A methionine on the β-sheet of the cyanobacterial small ribosomal subunit protein bS6 marked the site examined here, with a phenylalanine and an arginine preceding it on the same strand and a helix and a loop alongside. The binder was a nanobody (VHH). All structures and binding effects were computed, and none was measured.

Target sequence: MIQSYETMYILRPDLAEERVGNQILKYRELLESYGATAMEIQNRGKRRLAYPIQKFQDGIYVQMNFDVTGEAIAPMERAMRLSEEVMRFMTLLSPRPKESAPVEA

Starting nanobody: QVQLVESGGGMVQPGGSLRLSCAASGFTFSGSYMSWVRRAPGKGPEWVSDITAYSGATYYADSVKGRFTISRDNAKNTLYLQMNSLKPEDTALYYCVKIDGLGPDDGSSWGQGTQVTVSS

Here is the predicted structure of the unmutated complex.
Amino acid sequence: MIQSYETMYILRPDLAEERVGNQILKYRELLESYGATAMEIQNRGKRRLAYPIQKFQDGIYVQMNFDVTGEAIAPMERAMRLSEEVMRFMTLLSPRPKESAPVEA
Amino acid sequence: QVQLVESGGGMVQPGGSLRLSCAASGFTFSGSYMSWVRRAPGKGPEWVSDITAYSGATYYADSVKGRFTISRDNAKNTLYLQMNSLKPEDTALYYCVKIDGLGPDDGSSWGQGTQVTVSS
């Protein structure tokens, strides 16, 4: 069953821009490998953390909105947990309010 | 409407153990990022532990690592905190928290708390 999700993840603030881009590409491609569509990715930049993580007071926030089968979520989050660059992540169901009738074949 | 009800607090001697529970209702618990936060007398809130919704990844403050274990039972809509090797410094009001986002501007929902007192 395909549902709409939102994942926010926080990267270490000391990463070079190239490494930030590589992380964004990594998770986008992982989700796409599970058939994710309607990908919207926002690099929200460096923002203050709600609480310090690994002695950092800030983190680089990346927001992804996507439609995918739920079986994609655990593999994506496992990859994030194993990453040295990702400090935290959170995935929520994020229903999109706009409704449209699909074109039938 | 979000409701979080903590229980399992009490008085215990140093070195003892307690298990806190948080009964959740009014939202999809299995899809929610959950946290324990404590407030010691005369101090501000102190983050204790997080657990993610889908992968079950857990995180701990350095002050509790190795002694506390966060867990969840999605079938019972219940969050737990197993607290071992308790110290007087662990004395606090412990809150179950539903996190709506990871940034400081994002909302959260808090229970009323359960008191833990560690004293001789």
């Amino acid at each position: 069953m395909i549902q709409s999700y939102e994942t926010m993840y926080i990267l270490r603030p000391d990463l070079a821009e190239e490494r930030v881009g590589n992380q964004i590409l990594k998770y986008r491609e992982l989700l796409e490998s599970y058939g994710a569509t309607a990908m919207e990715i926002q690099n929200r930049g460096k923002r203050r953390l709600a609480y310090p993580i690994q002695k950092f007071q800030d983190g680089i926030y990346v927001q992804m909105n996507f439609d995918v089968t739920g079986e994609a979520i655990a593999p994506m989050e496992r990859a994030m947990r194993l990453s040295e660059e990702v400090m935290r992540f959170m995935t929520l169901l994020s229903p999109r309010p706009k409704e449209s009738a699909p074109v039938e074949a | 409407q979000v409701q979080l009800v903590e229980s399992g607090g009490g008085m215990v001697q140093p070195g003892g153990s307690l298990r806190l529970s948080c009964a959740a209702s009014g939202f999809t618990f299995s899809g929610s990022y959950m946290s324990w936060v404590r407030r010691a007398p005369g101090k501000g809130p102190e983050w204790v532990s997080d657990i993610t919704a889908y992968s079950g990844a857990t995180y701990y403050a350095d002050s509790v690592k190795g002694r506390f274990t966060i867990s969840r039972d999605n079938a019972k809509n219940t969050l737990y905190l197993q607290m071992n090797s308790l110290k007087p410094e662990d004395t606090a009001l412990y809150y179950c928290v539903k996190i709506d986002g990871l940034g400081p501007d994002d909302g959260s929902s808090w229970g009323q708390g359960t008191q833990v007192t560690v004293s001789s």

Residues were numbered sequentially along each chain, without an antibody numbering scheme. Every substitution was made in the nanobody, and each step was built on and compared with the incumbent, the best design up to that point.

## Step 1

Y59→F + L102→A altered CDR2 and CDR3 together. Y59 had rested against target R88, and L102 against target I10, R88, F89 and M90. Computed binding went down, and the starting design remained the incumbent. The variant could not be placed reliably on the target. Shortening the leucine probably removed nonpolar contact with the sheet, although the two substitutions were not separated.

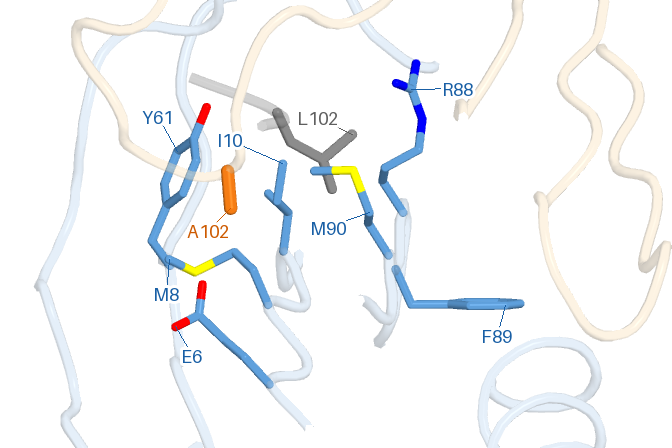
L102→A is shown near target I10, R88, F89 and M90, with the old side chain in gray, the new one in orange and target residues in blue. Throughout, dashed lines are the polar contacts of just the one model drawn; the discussion ignores those that don't recur across predictions.

## Step 2

In G101→F + L102→G, a CDR3 glycine that grazed target M90 gained a ring, while the leucine lying on the sheet lost its side chain. The pair was expected to hurt and was dropped. No dependable complex emerged, suggesting that a ring one position earlier could not stand in for the leucine.

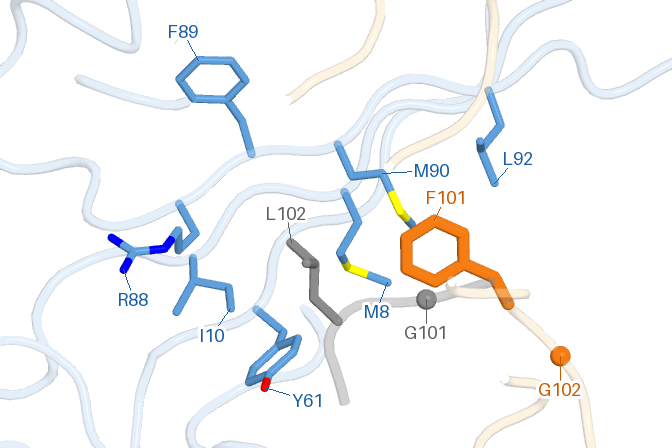
G101→F + L102→G is overlaid on the earlier design's pose, beside target I10, R88, F89 and M90.

## Step 3

Y54→H + Y59→W replaced two CDR2 tyrosines, the first in contact with target I73 and T91, the second with target R88. The variant was inferior by the score and was set aside. Its binding mode was uncertain, and the loss could not be assigned to either substitution.

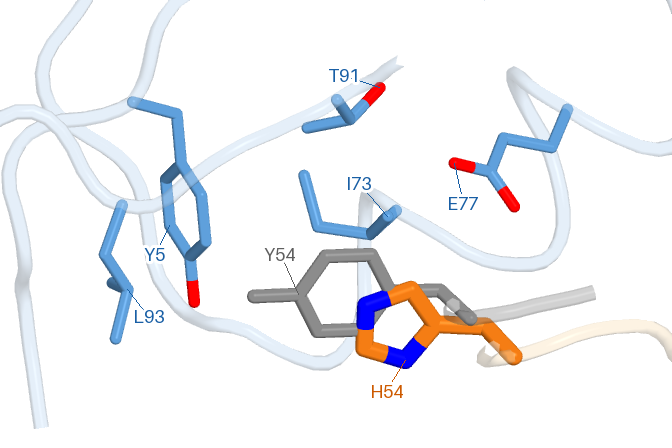
Y54→H is shown with target Y5, I73, E77 and T91.

## Step 4

T52→I + T58→Y enlarged two CDR2 threonines. T52 had lain against target F89, whereas T58 only brushed target R81. The predicted effect was negative, leaving the incumbent in place. Crowding near target F89 was one possible cause, but there was no trustworthy structure in which to check it.

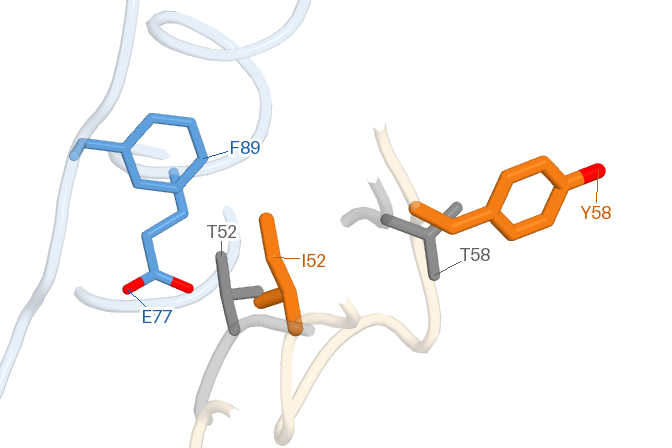
T52→I + T58→Y is shown with target E77 and F89.

## Step 5

D105→S removed a negative charge from CDR3, at a position in marginal contact with target R47. Computed binding fell, so the aspartate stayed. The variant's placement was unresolved. Because opposite charges attract even without close packing, the aspartate may have contributed more than its slight contact implied.

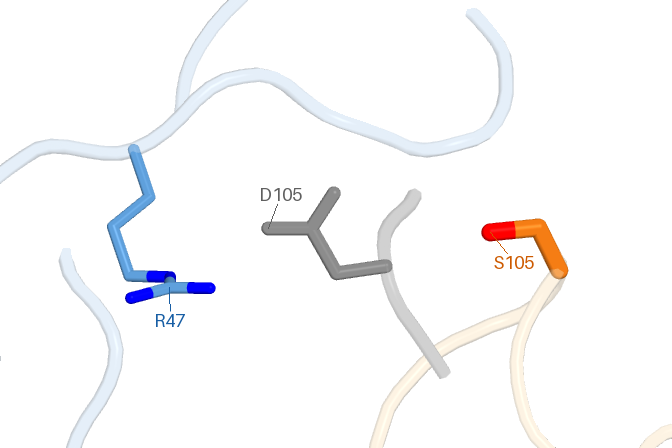
D105→S is superimposed on the earlier design's pose, next to target R47.

## Step 6

Y33→E + Y54→F put an acid in place of the CDR1 ring that covered target M90 and removed the hydroxyl from the tyrosine beside target I73 and T91. This combination was expected to hurt and was not retained. No convincing complex was modelled. A carboxylate would be a poor partner for methionine, though either substitution could have been responsible.

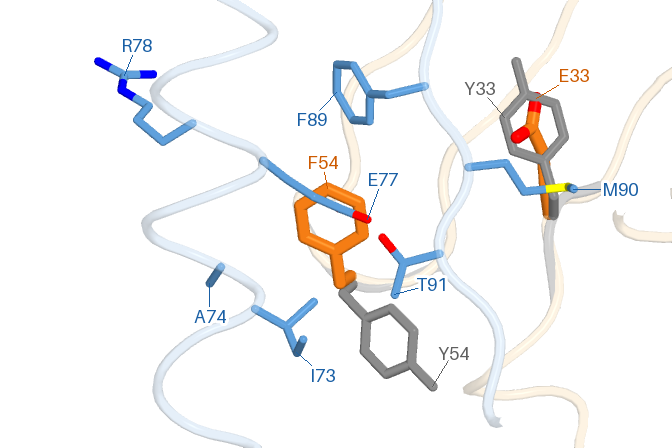
Y33→E + Y54→F is laid over the earlier design's pose, with target I73, E77, M90 and T91.

## Step 7

L102→R introduced a charge where the leucine met target I10, R88, F89 and M90. By the score it was inferior to the starting design, which was kept. Although the new contacts could not be established, the result suggested that this largely nonpolar patch, bordered by an arginine of its own, disfavored a cation.

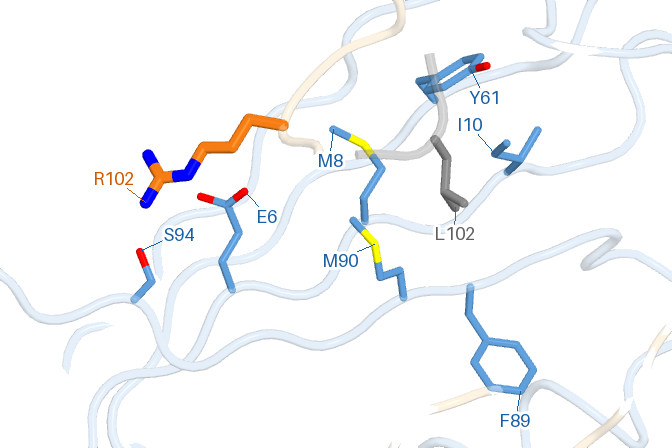
L102→R is overlaid on the earlier design's pose, among target M8, I10, F89 and M90.

## Step 8

Y59→L exchanged the CDR2 ring on target R88 for a branched aliphatic side chain. Computed binding went up, and the variant became the incumbent. L59 reached target F89 as well as R88. Binder Y33 gained packing against target F89 and a hydrogen bond to its backbone, and binder P45 met target Y51. In exchange, binder S55 lost its backbone hydrogen bond to target E77, and binder A57 left target R81. Leucine probably fitted this stretch of the strand better than tyrosine had.

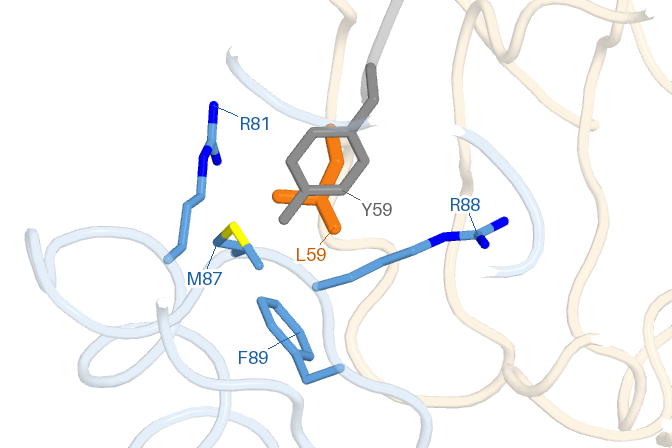
Y59→L is shown with target R81, M87, R88 and F89.

## Step 9

L59→Y + P104→E restored tyrosine where leucine touched target R88 and F89, and replaced a CDR3 proline lying against target R48 and L49. The predicted effect was strongly negative, and neither substitution was kept. The complex was no longer well defined. Reversing the previous gain plausibly accounted for part of the loss.

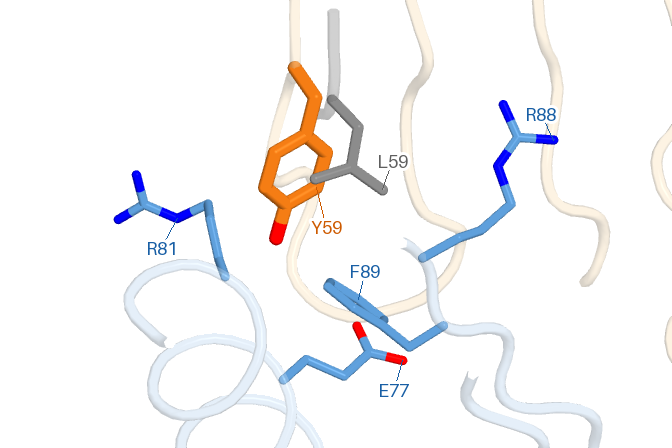
L59→Y is shown with target E77, R81, R88 and F89.

## Step 10

D50→E lengthened the CDR2 acid that formed a salt bridge with target R88 in the incumbent. The substitution was expected to hurt and was discarded. E50 preserved the bridge, but binder L59 lost contact with target R88, and binder Y54 with target L92 and L93. The extra methylene may have maintained the ion pair at the cost of packing elsewhere.

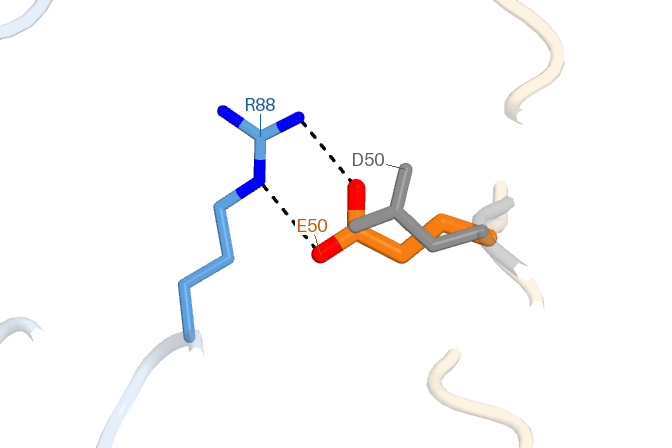
D50→E is shown beside target R88.

## Step 11

Y54→F + L59→Y changed two CDR2 contacts. Y54 had touched target Y5, T91, L92 and L93 and hydrogen-bonded to the backbone of the last, while L59 sat on target R88 and F89. Computed binding dropped sharply, and the incumbent stood. No reliable arrangement was found. Phenylalanine lacks a hydrogen-bonding hydroxyl, but its effect could not be separated from the return of Y59.

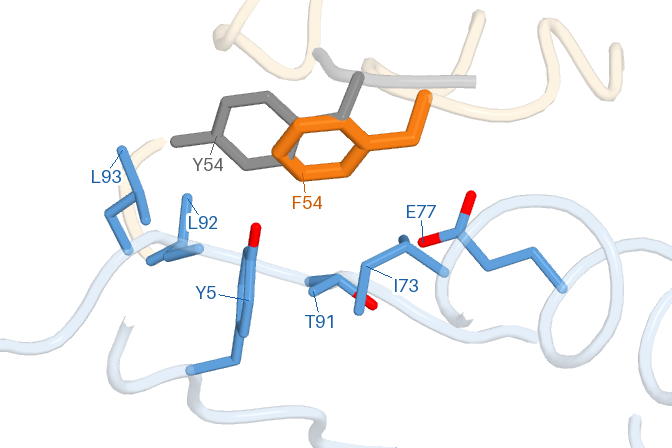
Y54→F is shown with target Y5, T91, L92 and L93.

## Step 12

D50→Y + G101→R replaced the acid paired with target R88 and the glycine that skimmed target M90. The result was inferior by the score and was not carried forward. Y50 leaned on target R88 and hydrogen-bonded to the target F89 backbone, while R101 formed a salt bridge with target E6. Binder Y33 traded its hydrogen bond to target F89 for bonds to target E77 and T91. Binder Y54 gained target E77 but lost its packing on target L92 and its bond to target L93. The new interactions apparently did not repay those given up.

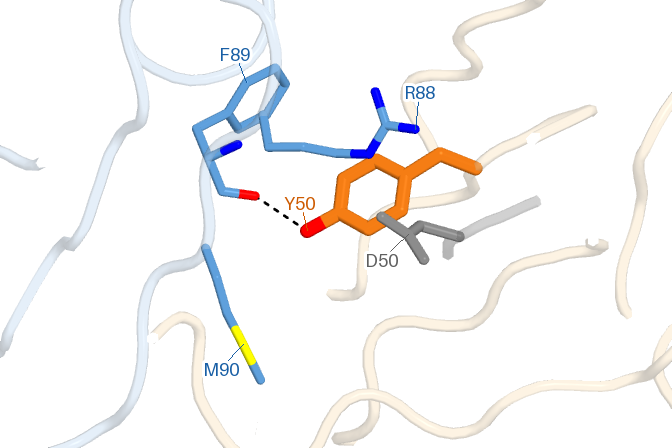
D50→Y is shown with target R88, F89 and M90.

## Step 13

D100→E + S108→A made two conservative changes in CDR3. D100 had only glancing contact with target M90 and L92, and S108 had no persistent partner on the target. The predicted effect was positive, and both substitutions entered the incumbent. E100 and A108 were as peripheral as their predecessors, so the contacts did not explain the gain.

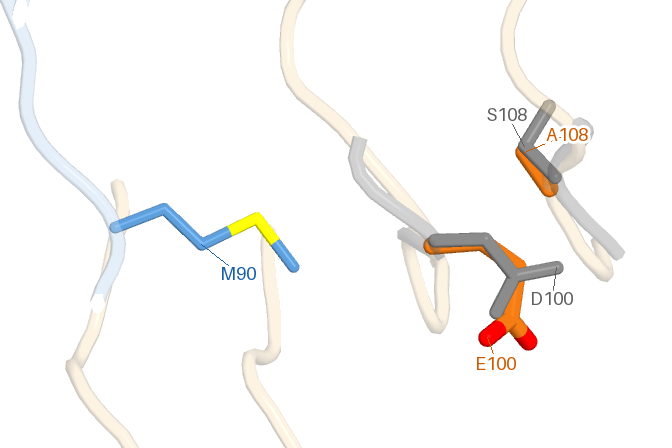
D100→E + S108→A is shown with target M90.

## Step 14

Y54→L + L59→Y swapped the side chains of two CDR2 positions. Y54 had lain along target T91, L92 and L93, bonding to the L93 backbone, and L59 had contacted target R81, R88 and F89. The swap was expected to hurt severely and was rejected. Its geometry could not be modelled with confidence. Each pair that restored Y59 had fared similarly, which implicated that tyrosine without clearing L54.

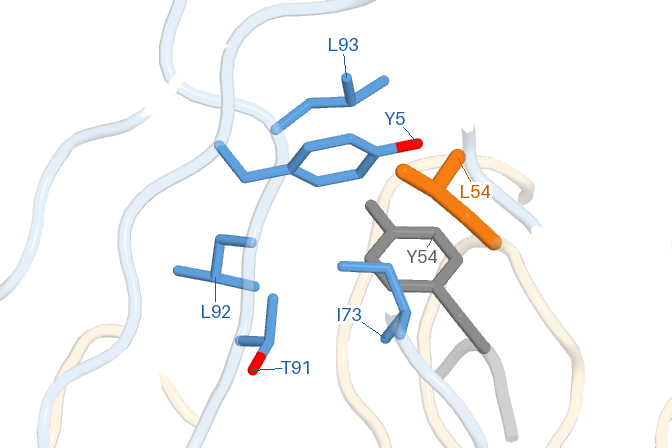
Y54→L is shown with target I73, T91, L92 and L93.

## Step 15

T58→V + L59→A changed the threonine at the fringe of target R81 and truncated the leucine on target R81, R88 and F89. Computed binding went down steeply, and the incumbent was unchanged. V58 remained marginal, and A59 made no lasting contact. Binder L102 gained a backbone hydrogen bond to target Y61, and binder D105 a salt bridge with target R47, but binder P45, W47 and I99 lost target Y51, I53 and M90, respectively. Alanine was probably too short to reach the strand, although valine may have shared the blame.

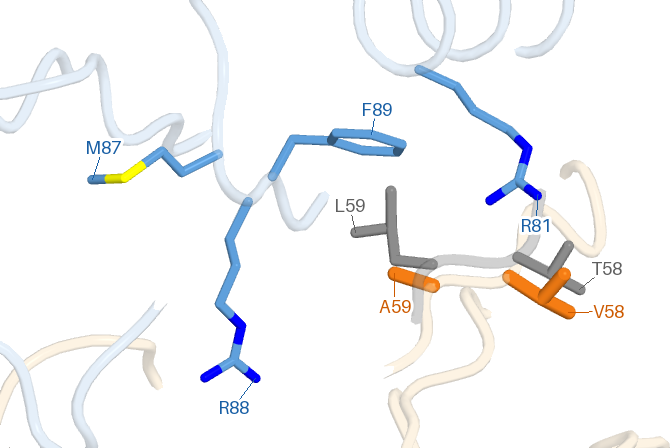
T58→V + L59→A is shown with target R81, M87, R88 and F89.

## Step 16

P104→E alone replaced the proline nestled against target R48, L49 and A50. It proved inferior by the score, and proline was retained. E104 touched only target R48, although binder L102 gained a backbone hydrogen bond to target Y61. The compact, rigid proline probably matched this surface better than a flexible acid.

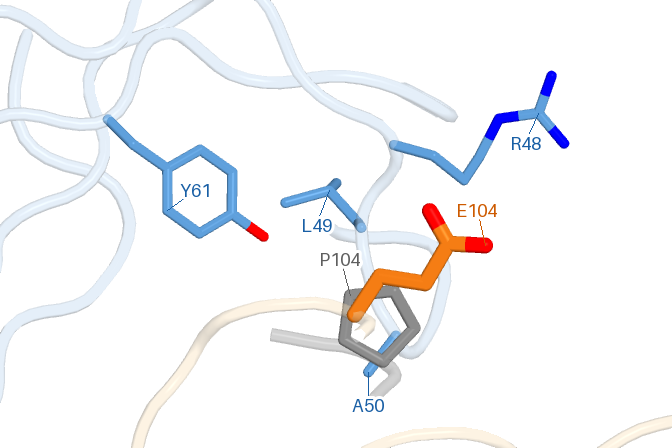
P104→E is shown with target R48, L49, A50 and Y61.

## Step 17

I99→R placed a cation at a CDR3 position that had packed against target M90. Computed binding rose, and R99 joined the incumbent. The arginine lay close to target R88, a like-charge pairing that would ordinarily be unfavorable, so the contacts offered no explanation for the improvement.

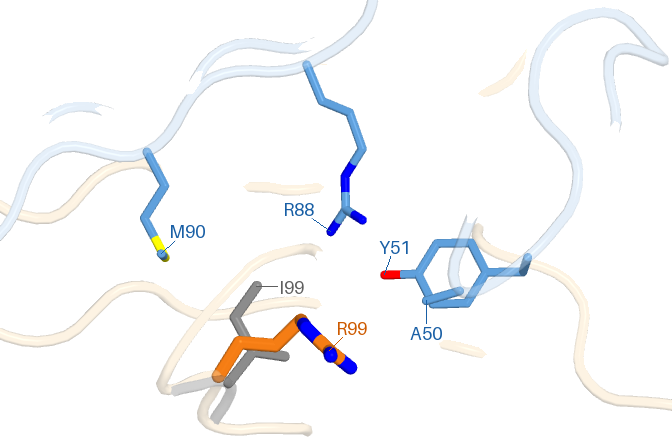
I99→R is shown with target A50, Y51, R88 and M90.

## Step 18

S35→Y + L59→W added two aromatic side chains. S35, in CDR1, had lightly touched target Y51 and R88, and L59 had rested on target R88 and F89. The pair was expected to help and was adopted. W59 kept both of the leucine's partners, whereas Y35 had no stable target contact. Binder D50 gained a hydrogen bond to target Y51, and binder S55 recovered its backbone bond to target E77. Binder Y33 lost its interactions with target F89, and binder W47 its contact with target I53. The broad indole may have covered the strand well, or Y35 may have acted indirectly; neither was tested alone.

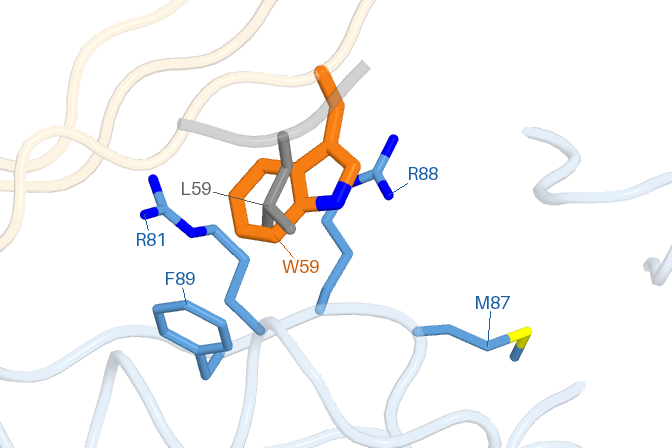
L59→W is shown with target R81, M87, R88 and F89.

## Final design and site preferences

The incumbent after step 18 was the best design overall and was far superior to the start by the score. It differed from the start by S35→Y + Y59→W + I99→R + D100→E + S108→A.

Final nanobody: QVQLVESGGGMVQPGGSLRLSCAASGFTFSGSYMYWVRRAPGKGPEWVSDITAYSGATWYADSVKGRFTISRDNAKNTLYLQMNSLKPEDTALYYCVKREGLGPDDGASWGQGTQVTVSS

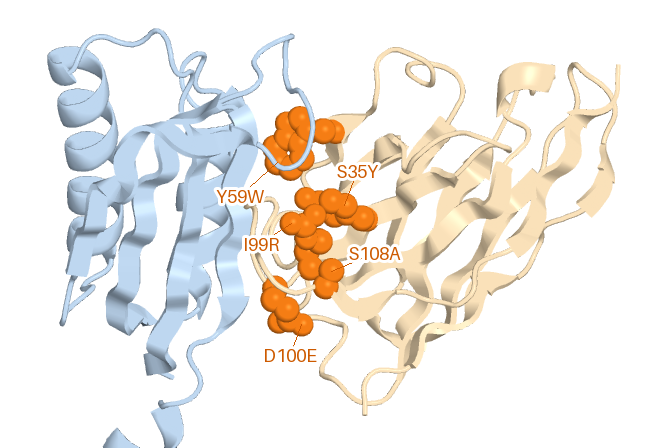
The whole final complex is shown with the target in pale blue, the binder in pale orange and the side chains that differ from the start as orange spheres.

The predictions favored nonpolar coverage of the target's sheet. In the final model, binder L102 lay on target M8, I10, R88, F89 and M90, binder Y33 on target M90, and binder W59 on target R88 and F89. Position 59 was best served by a substantial hydrophobic side chain, either leucine or, together with Y35, tryptophan. At the flanks, the preferred residues were tyrosine at binder position 54, against target Y5, I73 and T91, and proline at 104, against target R48, L49 and A50. Binder W47 added packing on target Y51 and R88, and binder T52 and A57 on target F89.

Short side chains supplied the polar contacts: binder D50 paired with target R88 and Y51, and binder S55 with target E77. R99 and the E100 and A108 pair were also favored, for reasons the contacts did not reveal.

Single substitutions argued against tyrosine at binder position 59, arginine at 102, glutamate at 50 or 104, and serine at 105. Truncating position 59 or 102 and replacing Y33, T52 or Y54 were also disfavored in the predictions, though only on the evidence of paired substitutions.